A glycine, the one residue with no side chain, left a shallow hollow among the leucines and methionines of a helical surface on the target, an acid-resistant protein from Pseudomonadota. An 88-residue minibinder was modelled against this surface. Every structure and outcome described here was computed, and none was measured.

Target sequence: MSLHLERVLLLAKVPLFAYLRTDQLSRLAPLLEPVAWAKGERVFDKGDMGLELYILTSGHIGISVDADPTCQIFINELWAGDCLGEMALIDNEPRSATAHALEDTQALALEKDRLHGLLMSYPELGIGMLRALSQRLRAMTPKLAKNVK

Starting binder sequence: DEEAKERIKAAIRELLKEVKDPRDRVRIIKVFAFLFGDKEILEYAIELLEEELRRAEESDNGDDESEEAIRYVRSTLDQAREMLKEQQ

The binder's second helix lay across this glycine, the target's Gly126, with its first helix alongside. In each round, a script made replacements in the working design, the best one so far.

## Round 1: I8A + F32Y + F36K

In the binder, Ile8 touched the target's Pro123, Phe32 touched its Leu130, and Phe36 covered its Met120, Pro123, Gly126 and Ile127. The combination seemed highly unfavorable to predicted binding. No reliable complex emerged. Placing a charge on a nonpolar patch may have been costly, but the replacements could not be judged separately.

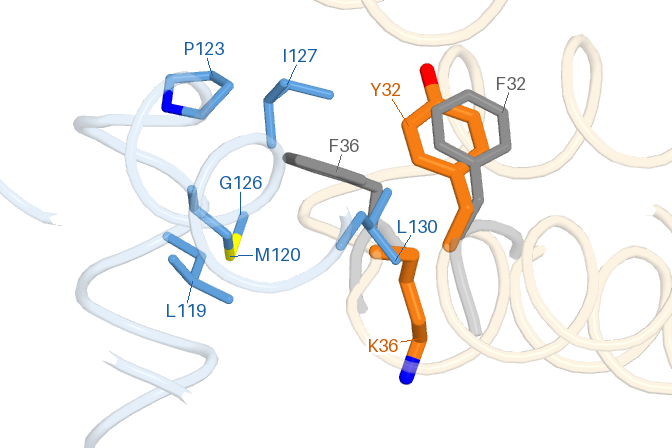
F36K and F32Y near the target's Met120, Gly126 and Leu130, with old side chains gray, new ones orange and target residues blue. Throughout, dashed lines are the polar contacts of just the one model drawn; the text follows the consensus of the predictions, so the two can differ.

## Round 2: F36V

The binder's Phe36, in the loop after the second helix, was now replaced alone. With valine introduced, binding was predicted to weaken greatly. The binder found no dependable placement. Valine is nonpolar but short, and probably could not fill the hollow over the target's Gly126.

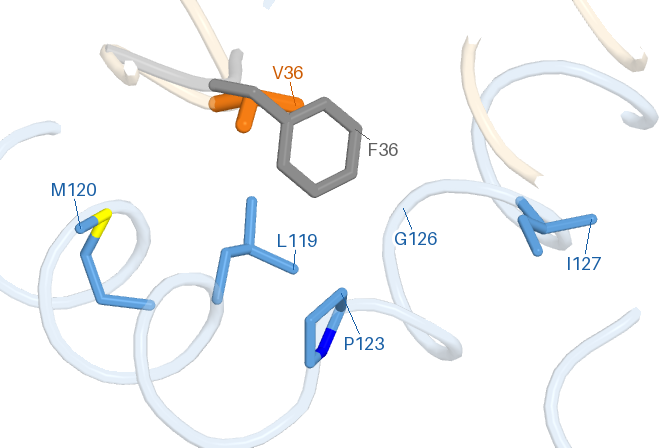
F36V beside the target's Met120, Pro123, Gly126 and Ile127.

## Round 3: L15F + F34W + F36K

Besides Phe36, this round changed the binder's Leu15, which met the target's Leu130 and Arg131, and Phe34, which met its Ile90, Asp91, Asn92, Lys112 and His116. For this variant, computed binding strength shrank sharply. The complex was again unresolved. Lys36 was a shared suspect with round 1, though the larger rings may also have interfered.

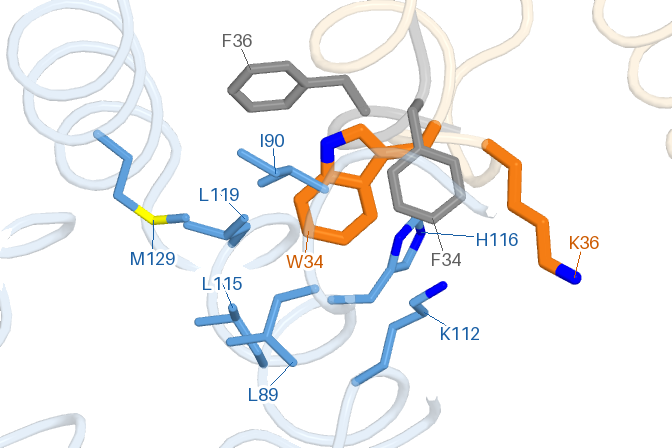
F34W and F36K with the target's Ile90, Lys112, His116 and Leu119.

## Round 4: I8M + D24E + L35A

The binder's Ile8 and Asp24 rested against the target's Pro123 and Leu137 respectively, while Leu35 sat among its His116, Leu119, Gly126 and Leu130. Together, the replacements appeared very unfavorable to predicted binding. No trustworthy arrangement formed. Alanine may have left a central cavity, although its effect was not isolated.

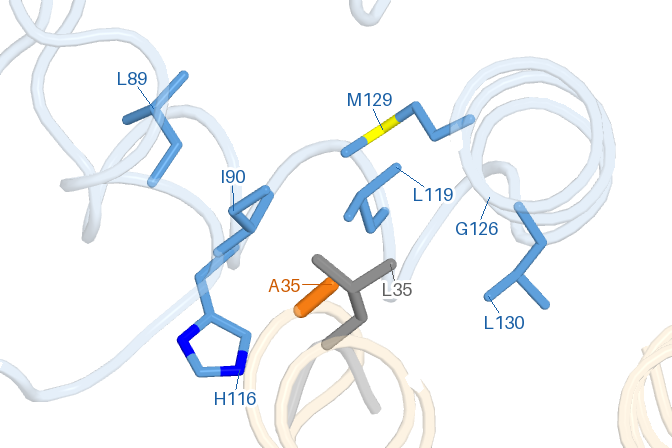
L35A amid the target's His116, Leu119, Gly126 and Leu130.

## Round 5: I8L

Ile8, on the binder's first helix, leaned on the target's Pro123. With leucine in its place, binding was expected to stay about the same. Leu8 also reached the target's Ile127, while the binder's Ile28 lost touch with Leu137. Either isomer apparently served, and the working design kept isoleucine.

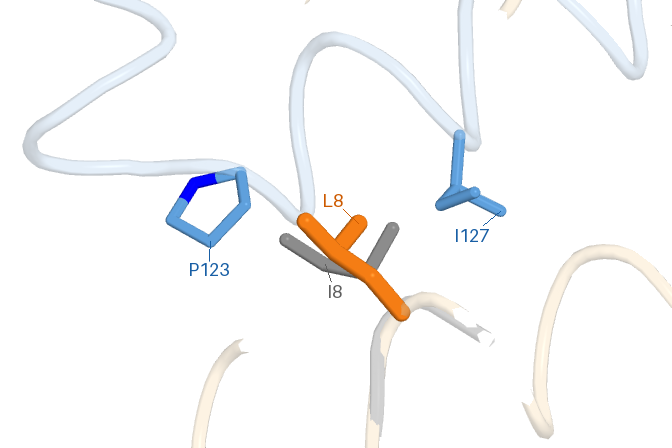
I8L next to the target's Pro123 and Ile127.

## Round 6: F36I

The binder's Phe36 still spanned the target's Met120, Pro123, Gly126 and Ile127. For the isoleucine variant, predicted binding strength fell steeply. As with valine, the binder had no convincing position. Hydrophobicity alone seemed insufficient: side chains branched next to the backbone probably lacked the ring's reach and flat face.

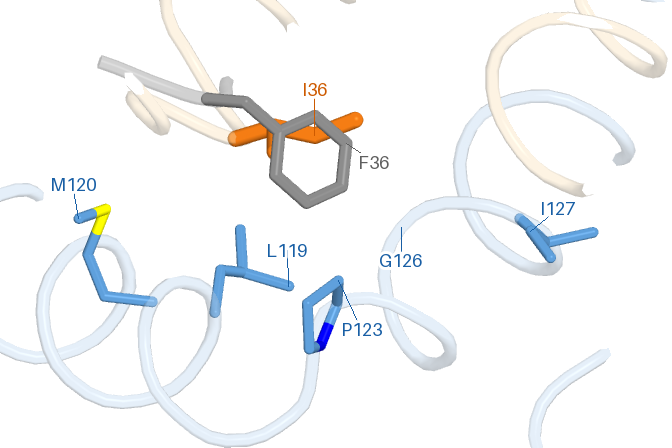
F36I against the target's Met120, Pro123, Gly126 and Ile127.

## Round 7: I28L

Ile28, on the binder's second helix, contacted the target's Ser134 and Leu137. The replacement seemed favorable to predicted binding and entered the working design. Leu28 kept Ser134 and exchanged Leu137 for Leu133. Elsewhere, the binder's Ala4 met Pro123, and Phe36 traded Pro123 for Leu130. Branching one carbon farther out may have seated the helix better.

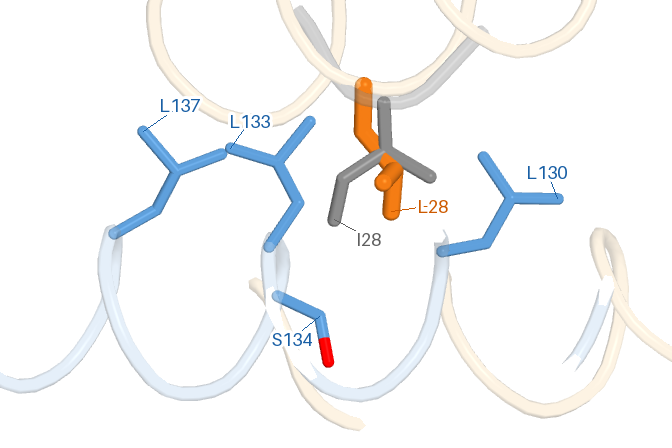
I28L with the target's Leu130, Leu133, Ser134 and Leu137.

## Round 8: L35V

The binder's Leu35 nestled among the target's His116, Leu119, Gly126 and Leu130. With valine introduced, binding was predicted to weaken greatly. Val35 kept only Leu119 of these and picked up Ile90, and the new contacts of the binder's Ala4 and Phe36 vanished. The shorter side chain probably left the pocket underfilled.

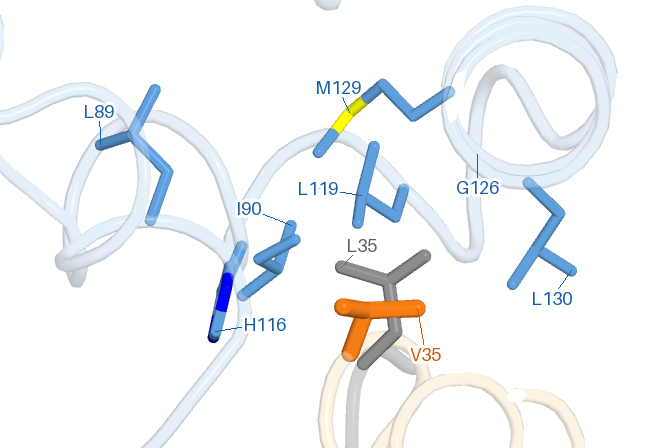
L35V among the target's Ile90, Leu119, Gly126 and Leu130.

## Round 9: D1R + E18Y + L28I

The binder's Asp1 grazed the target's Met120, Glu18 formed a salt bridge with its Arg138, and Leu28 lay against its Leu133 and Ser134. For this variant, computed binding strength shrank markedly. Arg1 had no lasting partner, Tyr18 only brushed Arg138, and Ile28 regained Leu137. Undoing round 7 probably contributed, and losing the salt bridge may have added to the cost.

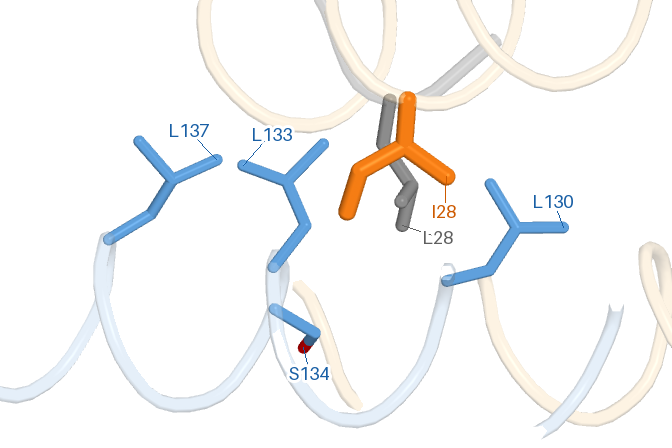
L28I beside the target's Leu133, Ser134 and Leu137.

## Round 10: F36W

The binder's Phe36 now covered the target's Leu119, Met120, Gly126 and Leu130. Tryptophan seemed of little consequence for predicted binding and was not retained. Trp36 preserved those contacts and hydrogen-bonded to the backbone of Leu119, while the binder's Leu35 gained Ile90 and Asp38 lost Met120. A broad aromatic face appeared to be what mattered, with no evident benefit from the added bond.

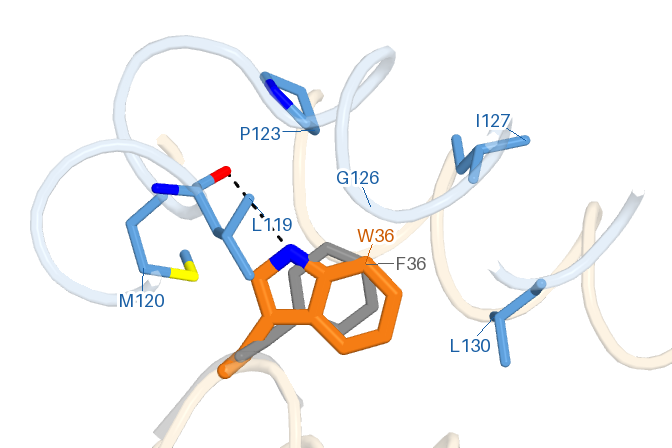
F36W with the target's Leu119, Met120, Gly126 and Leu130.

## Round 11: K30M + L35N

The binder's Lys30 formed a salt bridge with the target's Glu93, and Leu35 occupied the pocket beside Gly126. With both replaced, binding was expected to weaken severely. No credible complex remained. Burying a polar amide among leucines was a likely penalty, but it could not be separated from removal of the charge pair.

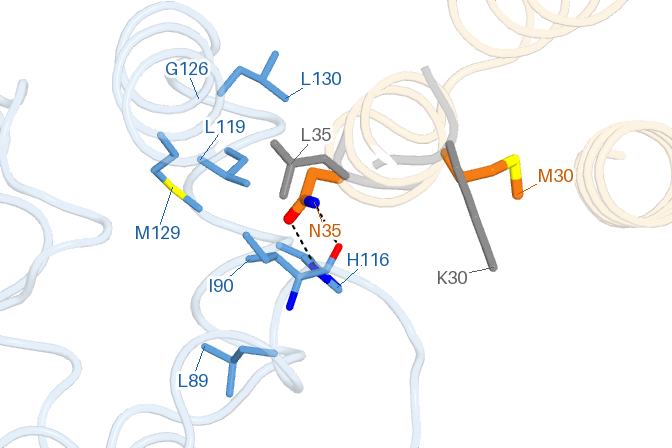
L35N and K30M, with the target's Ile90, His116, Leu119 and Leu130.

## Round 12: R7I + V31I

The binder's Arg7 paired with the target's Glu124, and Val31 fitted against its Ile90, Leu130 and Leu133. For this variant, predicted binding strength declined. Ile7 merely skimmed Ile127, and Ile31 lost Leu130. Either the missing polar link or crowding by the extra methyl group at position 31 could have been responsible.

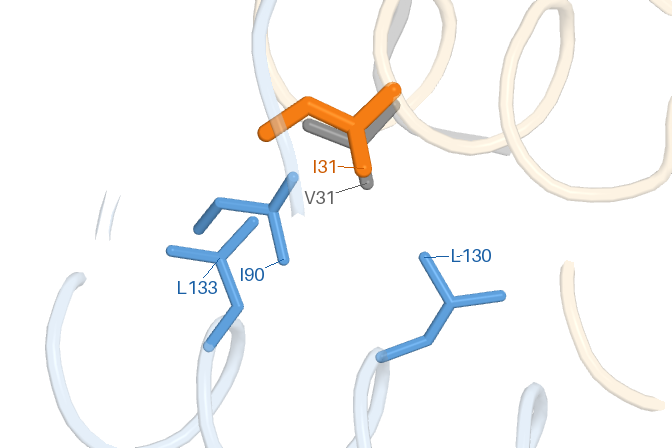
V31I among the target's Ile90, Leu130 and Leu133.

## Round 13: R7H + D24H

The binder's Arg7 still paired with the target's Glu124, while Asp24 touched its Leu137 and hydrogen-bonded to Thr141. The two histidines seemed favorable to predicted binding, and both joined the working design. His7 hydrogen-bonded to Glu124 and lay against Ile127. His24 kept the aspartate's contacts and added a hydrogen bond to the backbone of Leu137. Rings that both pack and hydrogen-bond may have suited these partly polar edges, though neither was tested alone.

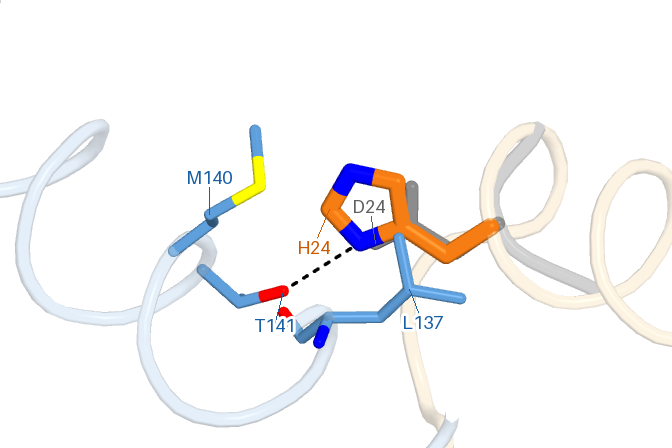
D24H near the target's Leu137, Met140 and Thr141.

## Round 14: K20P + F34I + G37P

The binder's loop residues Lys20 and Gly37 had no persistent target contacts, whereas Phe34 met the target's Ile90, Asp91, Asn92, Lys112 and His116. With all three replacements introduced, binding was predicted to improve, and they were carried forward. Ile34 retained only Ile90 and Asp91, neither proline engaged the target, and the binder's Val19 reached Ser134. These contacts did not readily explain the gain, but the prolines may have stiffened the loops.

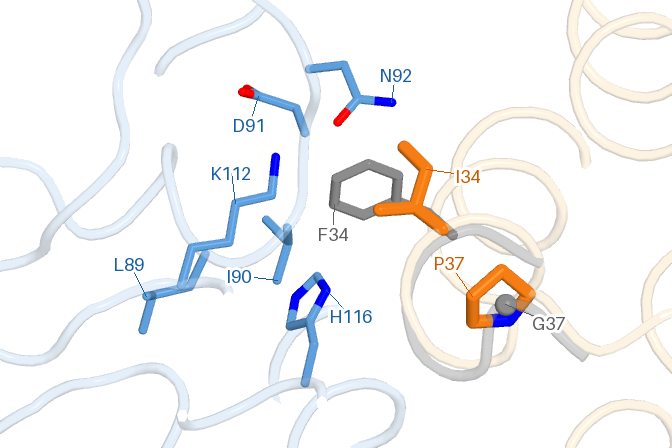
F34I and G37P, with the target's Ile90, Asp91, Asn92 and His116.

## Round 15: L28S + F36M

The binder's Leu28 lay against the target's Leu130, Leu133 and Ser134, and Phe36 against its Leu119, Met120, Pro123 and Gly126. For this variant, computed binding strength dropped sharply. The binder's position became uncertain. Small, polar serine and flexible methionine may each have covered these surfaces poorly.

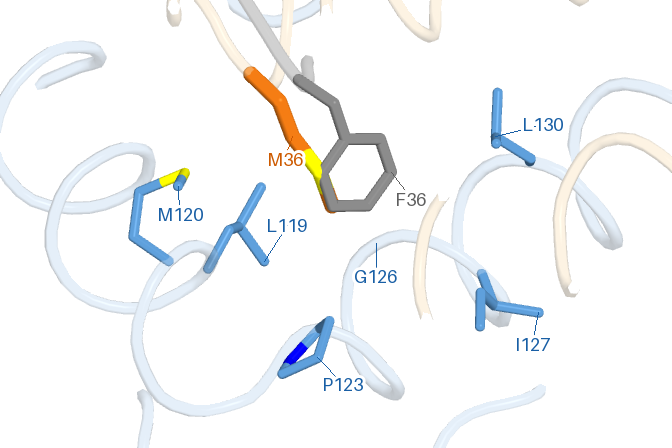
F36M beside the target's Leu119, Met120, Pro123 and Gly126.

## Round 16: L28A + F32W + L35I

The binder's Leu28, Phe32 and Leu35 all converged on the target's Leu130, with Leu35 also meeting its His116, Leu119, Gly126 and Met129. The combination seemed strongly unfavorable to predicted binding. Ala28 lost Leu133 and Ser134, Trp32 kept Leu130, and Ile35 exchanged His116 and Met129 for Ile90. The drift toward Ile90 recalled Val35, suggesting that branching near the backbone fitted poorly, although the gap left by alanine may have mattered as much.

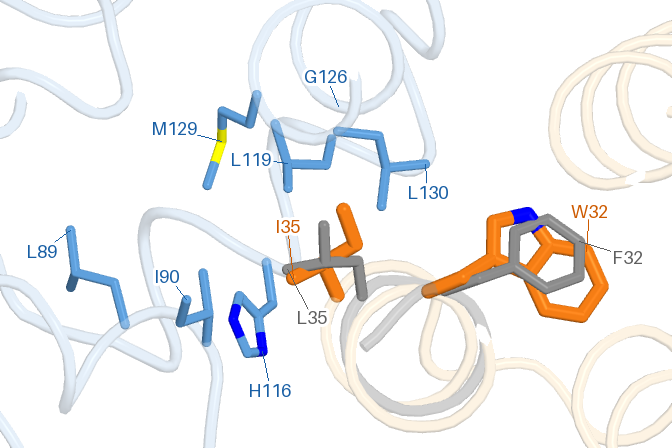
L35I and F32W with the target's Ile90, Leu119, Gly126 and Leu130.

## What the target favored

The best design overall came from round 14 and carried R7H + K20P + D24H + I28L + F34I + G37P. Its predicted binding was far better than that of the starting design, and its interface was modelled with confidence.

Final binder sequence: DEEAKEHIKAAIRELLKEVPDPRHRVRLIKVFAILFPDKEILEYAIELLEEELRRAEESDNGDDESEEAIRYVRSTLDQAREMLKEQQ

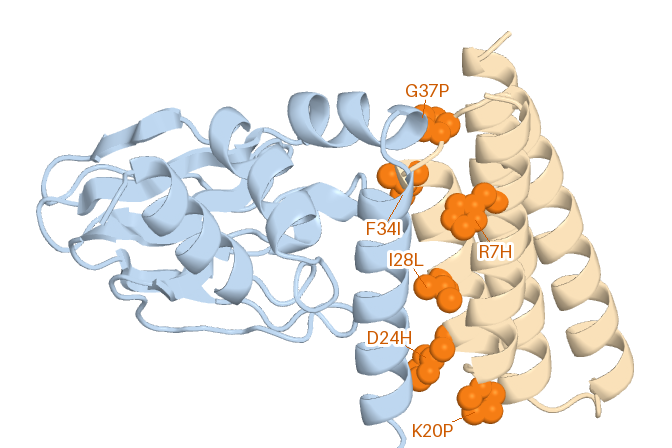
The whole final complex, with the target pale blue, the binder pale orange and side chains that differ from the start as orange spheres.

The predictions favored a closely fitted nonpolar core over the target's Leu119, Gly126, Leu130 and Leu133. The clearest preferences, each supported by single replacements, were for an aromatic ring at binder position 36, leucine over valine at 35, and leucine over isoleucine at 28. The binder's Leu15, Val31 and Phe32 completed the cover of Leu130, while position 8 accepted isoleucine or leucine against Pro123.

At the edges, the favored design placed histidines at binder positions 7 and 24, facing the target's Glu124 and Leu137, and kept Lys30 near its Glu93 and Glu18 near its Arg138. It also had isoleucine at 34 and prolines at 20 and 37, although the evidence for all these choices came from combinations.

The predictions argued most directly against side chains branched next to the backbone at binder positions 28, 35 and 36. Less directly, they discouraged small, polar or charged residues at those same positions, and the loss of polar partners around the rim.